# Changing a nanobody against a DUF1492 domain-containing protein

Target, a DUF1492 domain-containing protein from Mycolicibacterium: MNAITSRRNSIGRLDTSNDRRSKLAAARTVEKARAGIDIITSAPPARGSTVIAAREQYLQVLRLRVKYPDDSLTQLAERMGVTKNAYWSLLRRALLHANKIRLKDGR

Starting nanobody, numbered sequentially along the chain: QVQLQESGGGLVQPGGSLRLSCAASGSNISGWVMGWYRQAPGKQRELVAAILIGGSTDYADSVKGRFTISRDNAKNTVYLQMNSLKPEDTAVYYCTAGDLTDDTRYWGQGTQVTVSS

Here is the predicted structure of the unmutated complex.
């Protein structure tokens, strides 16, 4: 009797907690992406065609995250036309790139 | 308006190779994510390969190591080199171009690839 009731309550409470945690994580990532766009676009123009192409790719990834704040990584990857793993990797690299610029300017 | 024209499809034996081409017109593809999708009869369309603005490539697990996507920005063209073809690769292959600013994905008309044992 008690084990069945405890399992139902735990499962329901856990699902609600996971959903809230996921939405909070997404919201934090959206804000980091918004800041990252400002940082990257405010930086002096980069030299070299490869560096210019990478910068444009990072901006595309960040802008997509900001434009669809409620989208999952799978949905964002589909919009971009890449795999979920590729989208996630690019997003993390774009945020790292923005942070490197921020720290350099702080020096 | 972007137009995408595929070519290079055909009938090939298992283990054979084909090279697909996608010529784009109406816009410069250097600023876009380009890719290949395929759709087999009765199946959902699936991503095969993508090439990013900076030249990085991305592949579905099922084709990794056998297919190579490339692009020539001067010719406004994307290629898919398909090696070690299997009957499971039989599908209509579509070139795509993604403009992230308006969520528009352009599609070619498709080219048939048939791998027959």
């Amino acid at each position: 009797m008690n084990a069945i009731t405890s399992r139902r309550n735990s499962i329901g409470r856990l699902d609600t907690s996971n959903d809230r945690r996921s939405k909070l994580a997404a919201a934090r990532t959206v804000e980091k992406a918004r800041a990252g766009i400002d940082i990257i676009t405010s930086a002096p123009p980069a030299r070299g065609s490869t560096v210019i192409a990478a910068r444009e790719q990072y901006l595309q990834v960040l802008r997509l995250r900001v434009k669809y704040p409620d989208d999952s990584l799978t949905q964002l990857a589909e919009r971009m036309g890449v795999t979920k793993n590729a989208y996630w990797s690019l997003l993390r690299r774009a945020l790292l790139h923005a942070n490197k610029i921020r720290l350099k300017d702080g020096r | 308006q972007v137009q995408l024209q595929e070519s290079g499809g055909g009938l090939v034996q298992p283990g054979g190779s084909l090279r697909l081409s996608c010529a784009a017109s109406g816009s410069n593809i250097s600023g876009w994510v380009m890719g290949w999708y395929r759709q087999a009869p009765g199946k959902q369309r699936e991503l095969v390969a993508a090439i990013l603005i900076g030249g990085s490539t991305d592949y579905a697990d099922s084709v990794k190591g056998r297919f190579t996507i490339s692009r020539d920005n001067a010719k406004n063209t994307v290629y898919l080199q398909m090696n070690s073809l299997k009957p499971e690769d039989t599908a209509v292959y579509y070139c795509t171009a993604g403009d992230l600013t308006d969520d528009t994905r352009y599609w070619g008309q498709g080219t048939q690839v048939t791998v027959s044992s």

All structures and effects described here are computed predictions, with no experimental confirmation.

Mutant 1. Is predicted binding preserved, improved, or reduced when the starting nanobody takes G31D, A50Y and D58Y? Result: Greatly reduced. Binder G31 (CDR1) grazes target Q60, A50 (CDR2) grazes target G81 and V82, and D58 (CDR2) hydrogen-bonds to target T83 and rests against A86. The mutant has no reliable pose; the tyrosines may crowd the target's loop. The start remains the working design.

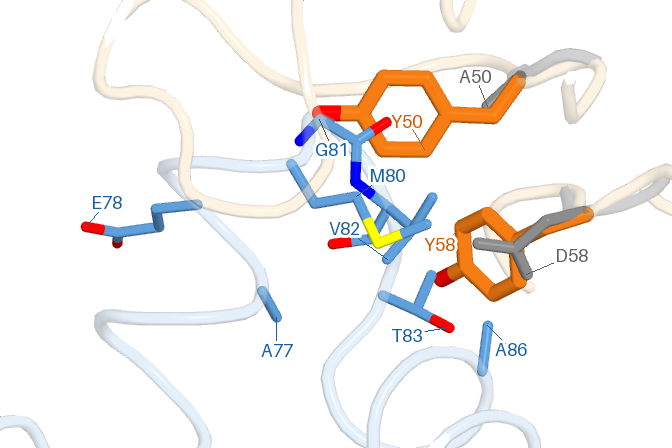
D58Y and A50Y overlaid on the earlier pose near target G81, V82, T83 and A86, with old side chains gray, new ones orange and target residues blue. Here and below, any dashes link polar atoms that lie close in one sampled model; some don't hold up in repeat predictions, and the text doesn't count them.

Mutant 2. If the binder carried G31N and I53N, would its predicted binding get stronger? Result: No, it would stay about the same. In CDR2, I53 packs against target E56 and Q57, whereas N53 hydrogen-bonds to both, perhaps an even trade. Binder N31 only brushes target E56 and Q60. Neither change is kept.

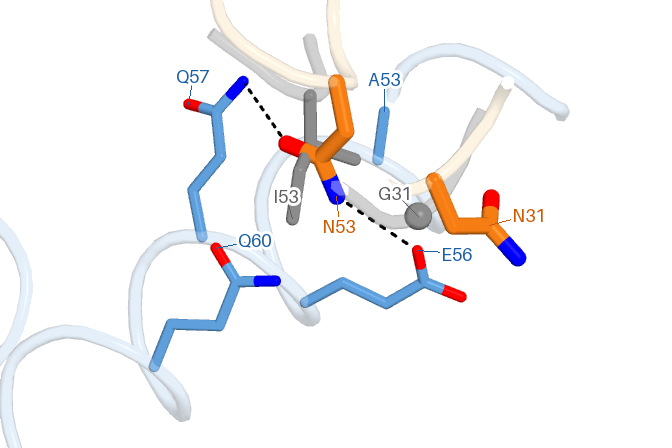
I53N and G31N with target A53, E56, Q57 and Q60.

Mutant 3. What's the predicted binding verdict on G54N, D102L and R105H? Result: Unfavorable, with much weaker binding and no dependable pose. Binder G54 (CDR2) lightly touches target A53 and Q57, and D102 (CDR3) has no lasting contact. R105 (CDR3) hydrogen-bonds to the backbone of target R79 and M80, which a shorter histidine may not reach. All three are dropped.

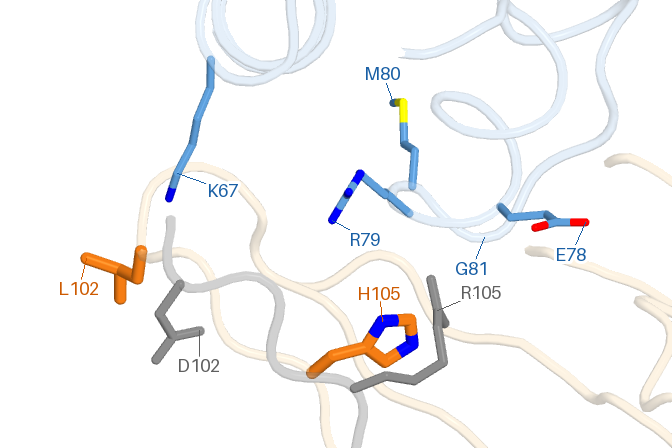
R105H and D102L with target K67 and E78 to G81.

Mutant 4. Does D58H preserve, improve, or reduce predicted binding? Result: It reduces it sharply and is discarded. Binder D58 hydrogen-bonds to both the side chain and backbone of target T83. The histidine mutant cannot be placed confidently, suggesting that a ring fits poorly where the compact aspartate sits.

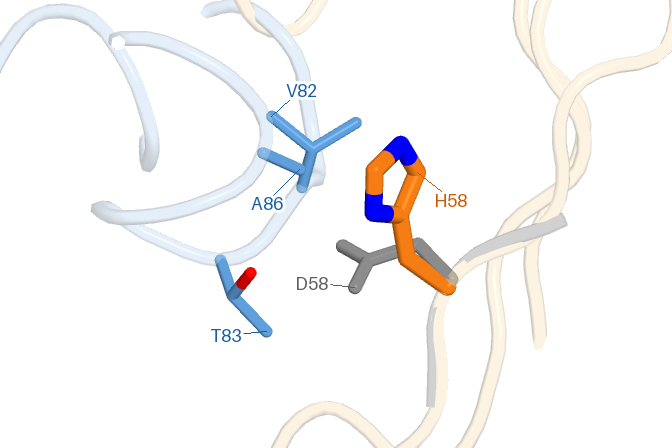
D58H overlaid on the earlier pose beside target V82, T83 and A86.

Mutant 5. Would L52Y, L100I and T101R strengthen predicted binding? Result: No, it would weaken greatly. Binder L52 (CDR2) packs against target Q57 and L90, L100 (CDR3) lies against target Q60 and M80, and T101 skims target K67. Reshaping two packing residues at once may spoil the fit, but no credible pose is available to check. The working design stands.

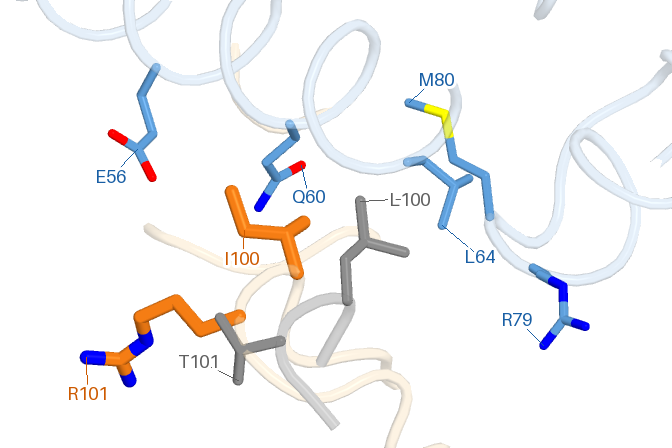
L100I and T101R overlaid on the earlier pose near target E56, Q60, L64 and M80.

Mutant 6. What's the verdict on D58N with D102T for predicted binding? Result: Indifferent, with no real change. Binder N58 loses aspartate's bond to the target T83 side chain but keeps the backbone bond, and both it and A50 now pack against target V82. Binder position 102 still makes no steady contact. Size and hydrogen bonding seem to matter more than charge at 58. The pair is not adopted.

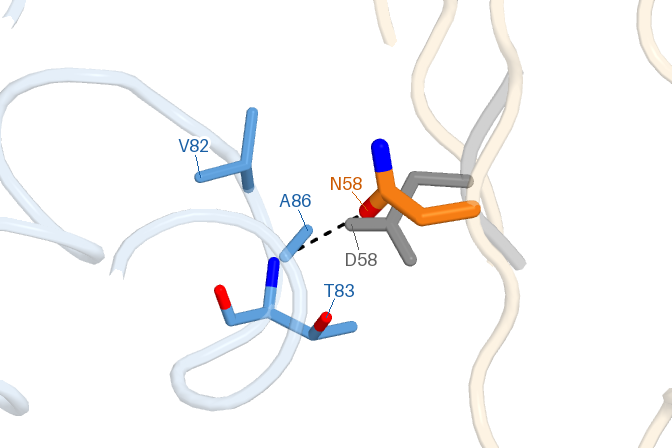
D58N with target V82, T83 and A86.

Mutant 7. Is predicted binding preserved, improved, or reduced following D58M? Result: Greatly reduced, so the binder keeps D58. Methionine is longer and largely nonpolar, a poor substitute in the hydrogen bonds to target T83. That probably explains why no convincing pose emerges.

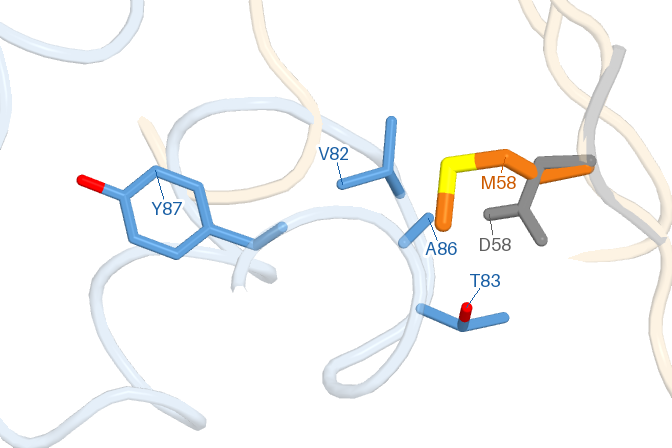
D58M overlaid on the earlier pose near target V82, T83, A86 and Y87.

Mutant 8. If the binder carried V33M, A50G and R105I, would predicted binding get stronger? Result: No, it would be far weaker, with an uncertain pose. Binder V33 (CDR1) packs against target M80, and A50 sits by the adjoining loop. An isoleucine side chain cannot donate R105's hydrogen bonds to the target backbone, though any of the three could be responsible. None is kept.

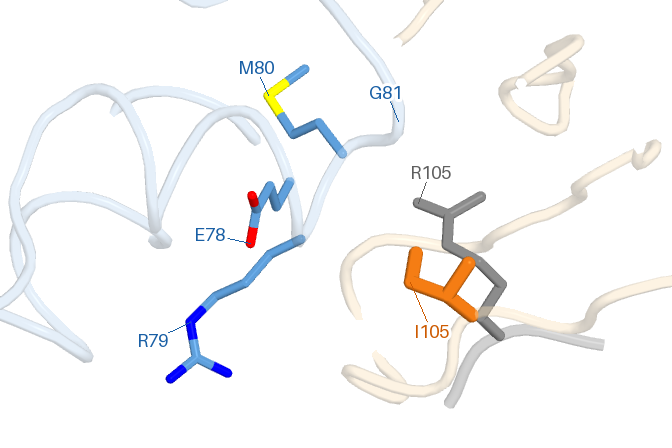
R105I with target E78, R79, M80 and G81.

Mutant 9. What's the predicted verdict on G31I, L100V and R105K? Result: Unfavorable, with much weaker binding. The changes add bulk beside target Q60, shorten the leucine lying on target M80, and alter the group that bonds to the target backbone. With no trustworthy pose, their effects cannot be separated, and all are set aside.

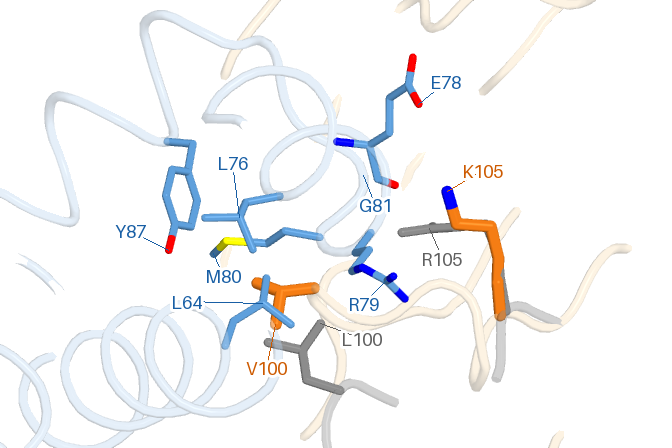
L100V and R105K overlaid on the earlier pose near target L64 and E78 to G81.

Mutant 10. Does I29T preserve, improve, or reduce predicted binding? Result: It improves it. Neither isoleucine nor threonine at this CDR1 position holds a contact with the target, so contacts do not explain the gain; an effect on the loop's shape is one possibility. I29T enters the working design.

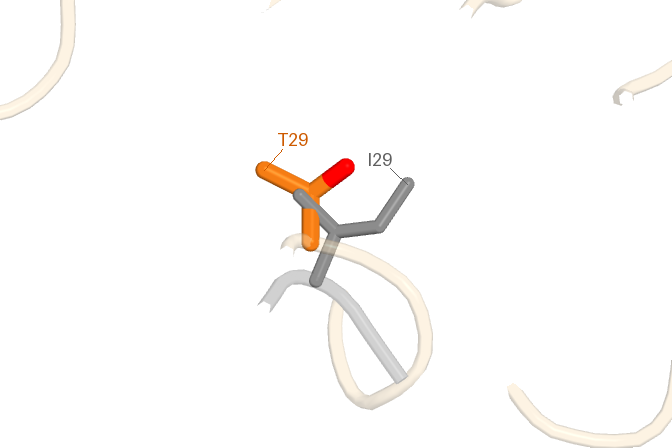
I29T, with no target residue close enough to draw.

Mutant 11. Would L100V and R105K make predicted binding stronger? Result: No, it would weaken greatly. In the working design, L100 packs against target Q60 and R105 bonds to the backbone of target M80. Changing both leaves no reliable pose, so the pair is harmful in this background even without G31I. It is not retained.

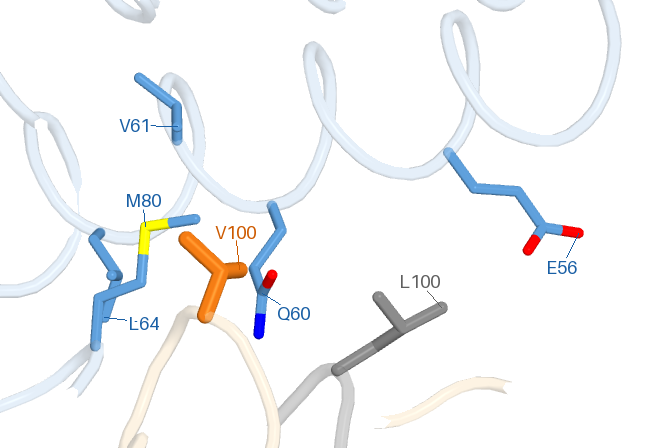
L100V overlaid on the earlier pose near target Q60, V61, L64 and M80.

Mutant 12. What's the predicted binding verdict on D58E? Result: Unfavorable, with far weaker binding and no settled pose. Glutamate keeps the charge but adds a methylene group, which probably pushes the carboxylate out of position for target T83. The binder keeps D58.

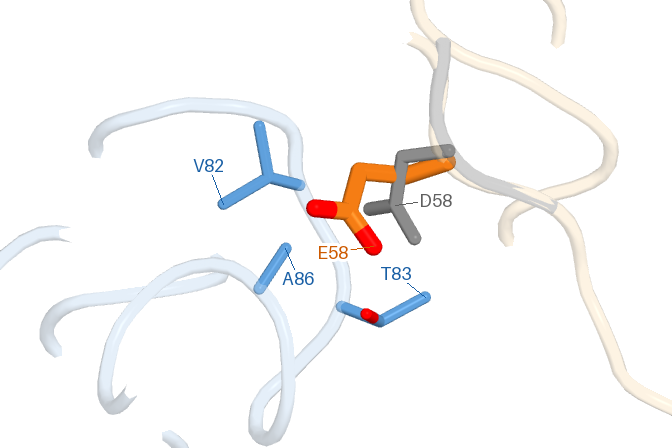
D58E overlaid on the earlier pose beside target V82, T83 and A86.

Mutant 13. Is predicted binding preserved, improved, or reduced following L52Y, I53V and D102L? Result: Greatly reduced, and the mutant is dropped. Binder L52 rests against target Q57 and L90, while I53 packs against target A53 and Q57 and bonds to Q57 through its backbone. The mutant's pose is unresolved. Tyrosine may be too large at 52, although it is never tested alone.

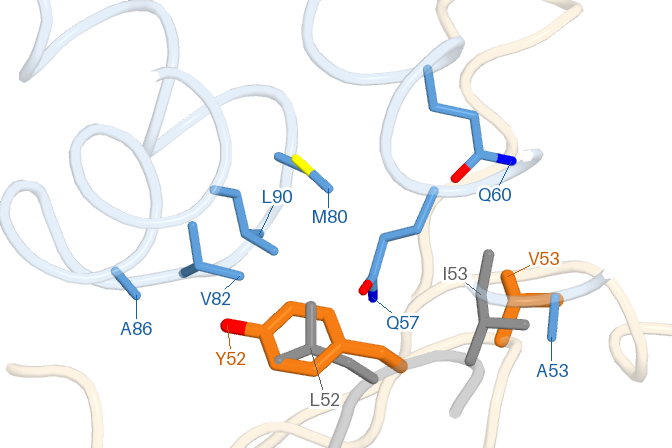
L52Y and I53V with target A53, Q57, Q60 and L90.

Mutant 14. If the binder carried M34L and G54H, would predicted binding get stronger? Result: Yes, it would. Binder G54 only grazes the target, whereas the H54 ring packs against target A53, A54 and Q57. Position 34 (CDR1) has no steady contact before or after. The added packing is the likelier cause, though an indirect effect of L34 is possible. Both join the working design.

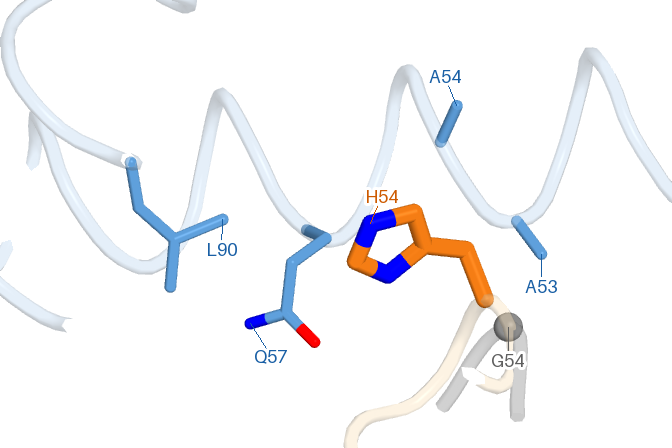
G54H with target A53, A54, Q57 and L90.

Mutant 15. What's the predicted verdict on G98S, L100V and D102R? Result: Favorable, with stronger binding. In CDR3, V100 keeps the packing on target Q60 and M80 and adds L64. Binder S98 brushes target M80 and G81, while R102 loses a faint touch on target K67. Elsewhere, binder I53 trades target A53 for E56, and framework L47 loses its packing on target G81. Valine evidently fits at 100 in this background, and all three changes carry forward.

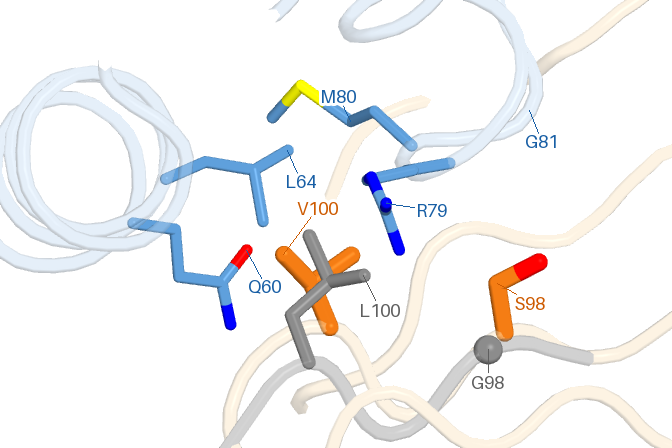
L100V and G98S with target Q60, L64, M80 and G81.

Mutant 16. Do V33I and D58K preserve, improve, or reduce predicted binding? Result: They reduce it severely, leaving no dependable pose. Binder V33 lightly touches target Q57, Q60 and M80 to V82, so it may have little room to grow. Lysine replaces the short hydrogen-bond acceptor at target T83 with a long, positive donor, which could alone account for the loss. Neither is kept.

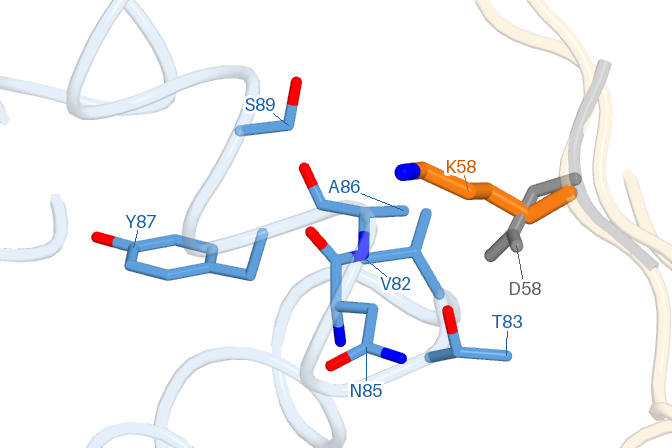
D58K overlaid on the earlier pose near target V82, T83, N85 and A86.

Mutant 17. Would V33L, A50Q and D103W strengthen predicted binding? Result: No, it would fall steeply, and the pose becomes uncertain. Binder D103 (CDR3) forms a salt bridge with target R79 and hydrogen-bonds to Y68. Tryptophan cannot supply that negative charge, and the other changes add bulk near target V82. The working design is unchanged.

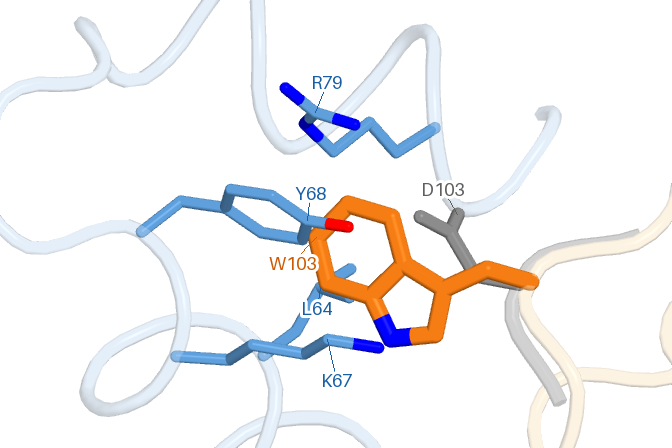
D103W overlaid on the earlier pose near target L64, K67, Y68 and R79.

Mutant 18. What's the predicted binding verdict on W32M, T101R and R105K? Result: Favorable, with stronger binding. Binder T101 merely skims target E56 and Q60, but R101 forms a salt bridge with E56, despite lying near the positive target R63. Binder K105 keeps the backbone bond to target E78 and loses that to R79, while position 32 (CDR1) stays out of steady contact. Binder S98 now packs against target M80 and bonds to its backbone, and I53 regains target A53. These gains may offset the lost bond, though no change is isolated. All three are kept.

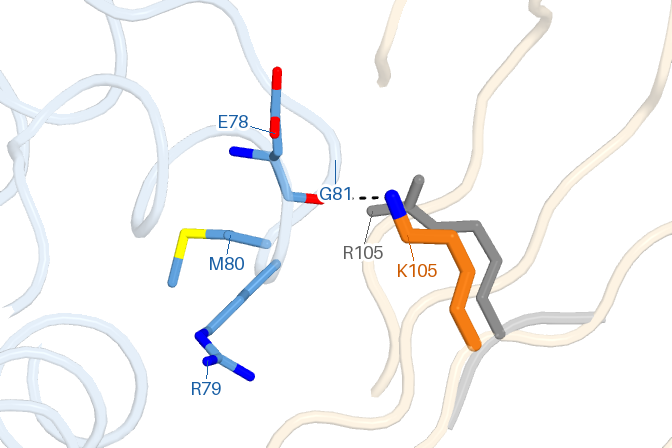
R105K with target E78, R79, M80 and G81.

Mutant 19. Is predicted binding preserved, improved, or reduced following A50V and D103E? Result: Greatly reduced. Binder V50 still packs against target V82, and E103 keeps D103's salt bridge to target K67 and its bond to Y68. However, binder D58 loses its bond to the target T83 backbone, and S98 loses its hold on target M80. The larger side chains may nudge the binder away from that stretch. Both are dropped.

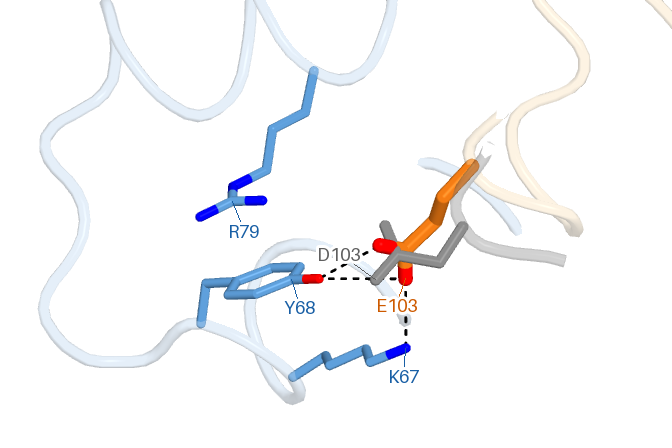
D103E with target K67, Y68 and R79.

The best design overall is mutant 18, which carries I29T, W32M, M34L, G54H, G98S, L100V, T101R, D102R and R105K. Its modelled interface is confident, and its predicted binding is far stronger than the start's.

Final nanobody: QVQLQESGGGLVQPGGSLRLSCAASGSNTSGMVLGWYRQAPGKQRELVAAILIHGSTDYADSVKGRFTISRDNAKNTVYLQMNSLKPEDTAVYYCTASDVRRDTKYWGQGTQVTVSS

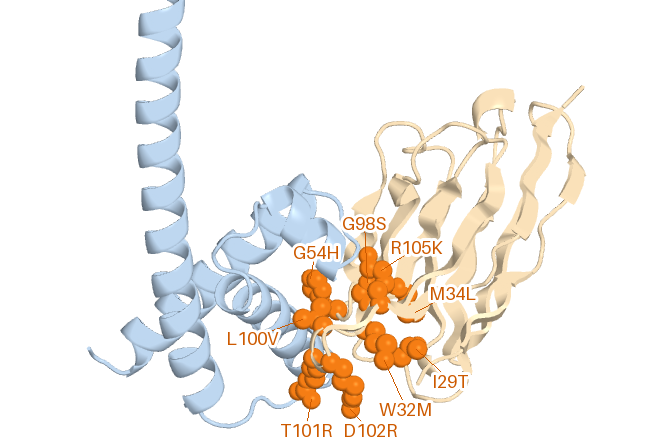
The final complex, with the target pale blue, the binder pale orange and side chains that differ from the start as orange spheres.

The predictions favor a close fit along target E78 to T83. The clearest need is a short hydrogen-bond acceptor at binder position 58, facing target T83: aspartate or asparagine. Histidine, methionine and glutamate each cause a large predicted loss on their own. Nearby, binder L47 and A50 pack against the target's loop, while S98 and K105 bond to the backbone of target M80 and E78.

Along the target's helices, the predictions favor aliphatic packing from binder L52, I53 and V100, with H54 covering target A53, A54 and Q57. They also favor complementary charges, with binder R101 facing target E56 and binder D103 facing target K67 and Y68.

Extra bulk at binder positions 33, 50, 52 and 103 is best avoided, as is a side chain at 105 other than a long, basic one, although that evidence comes only from combined changes. Context matters too: V100 and K105 together greatly weaken predicted binding in an earlier background, yet both belong to the best design.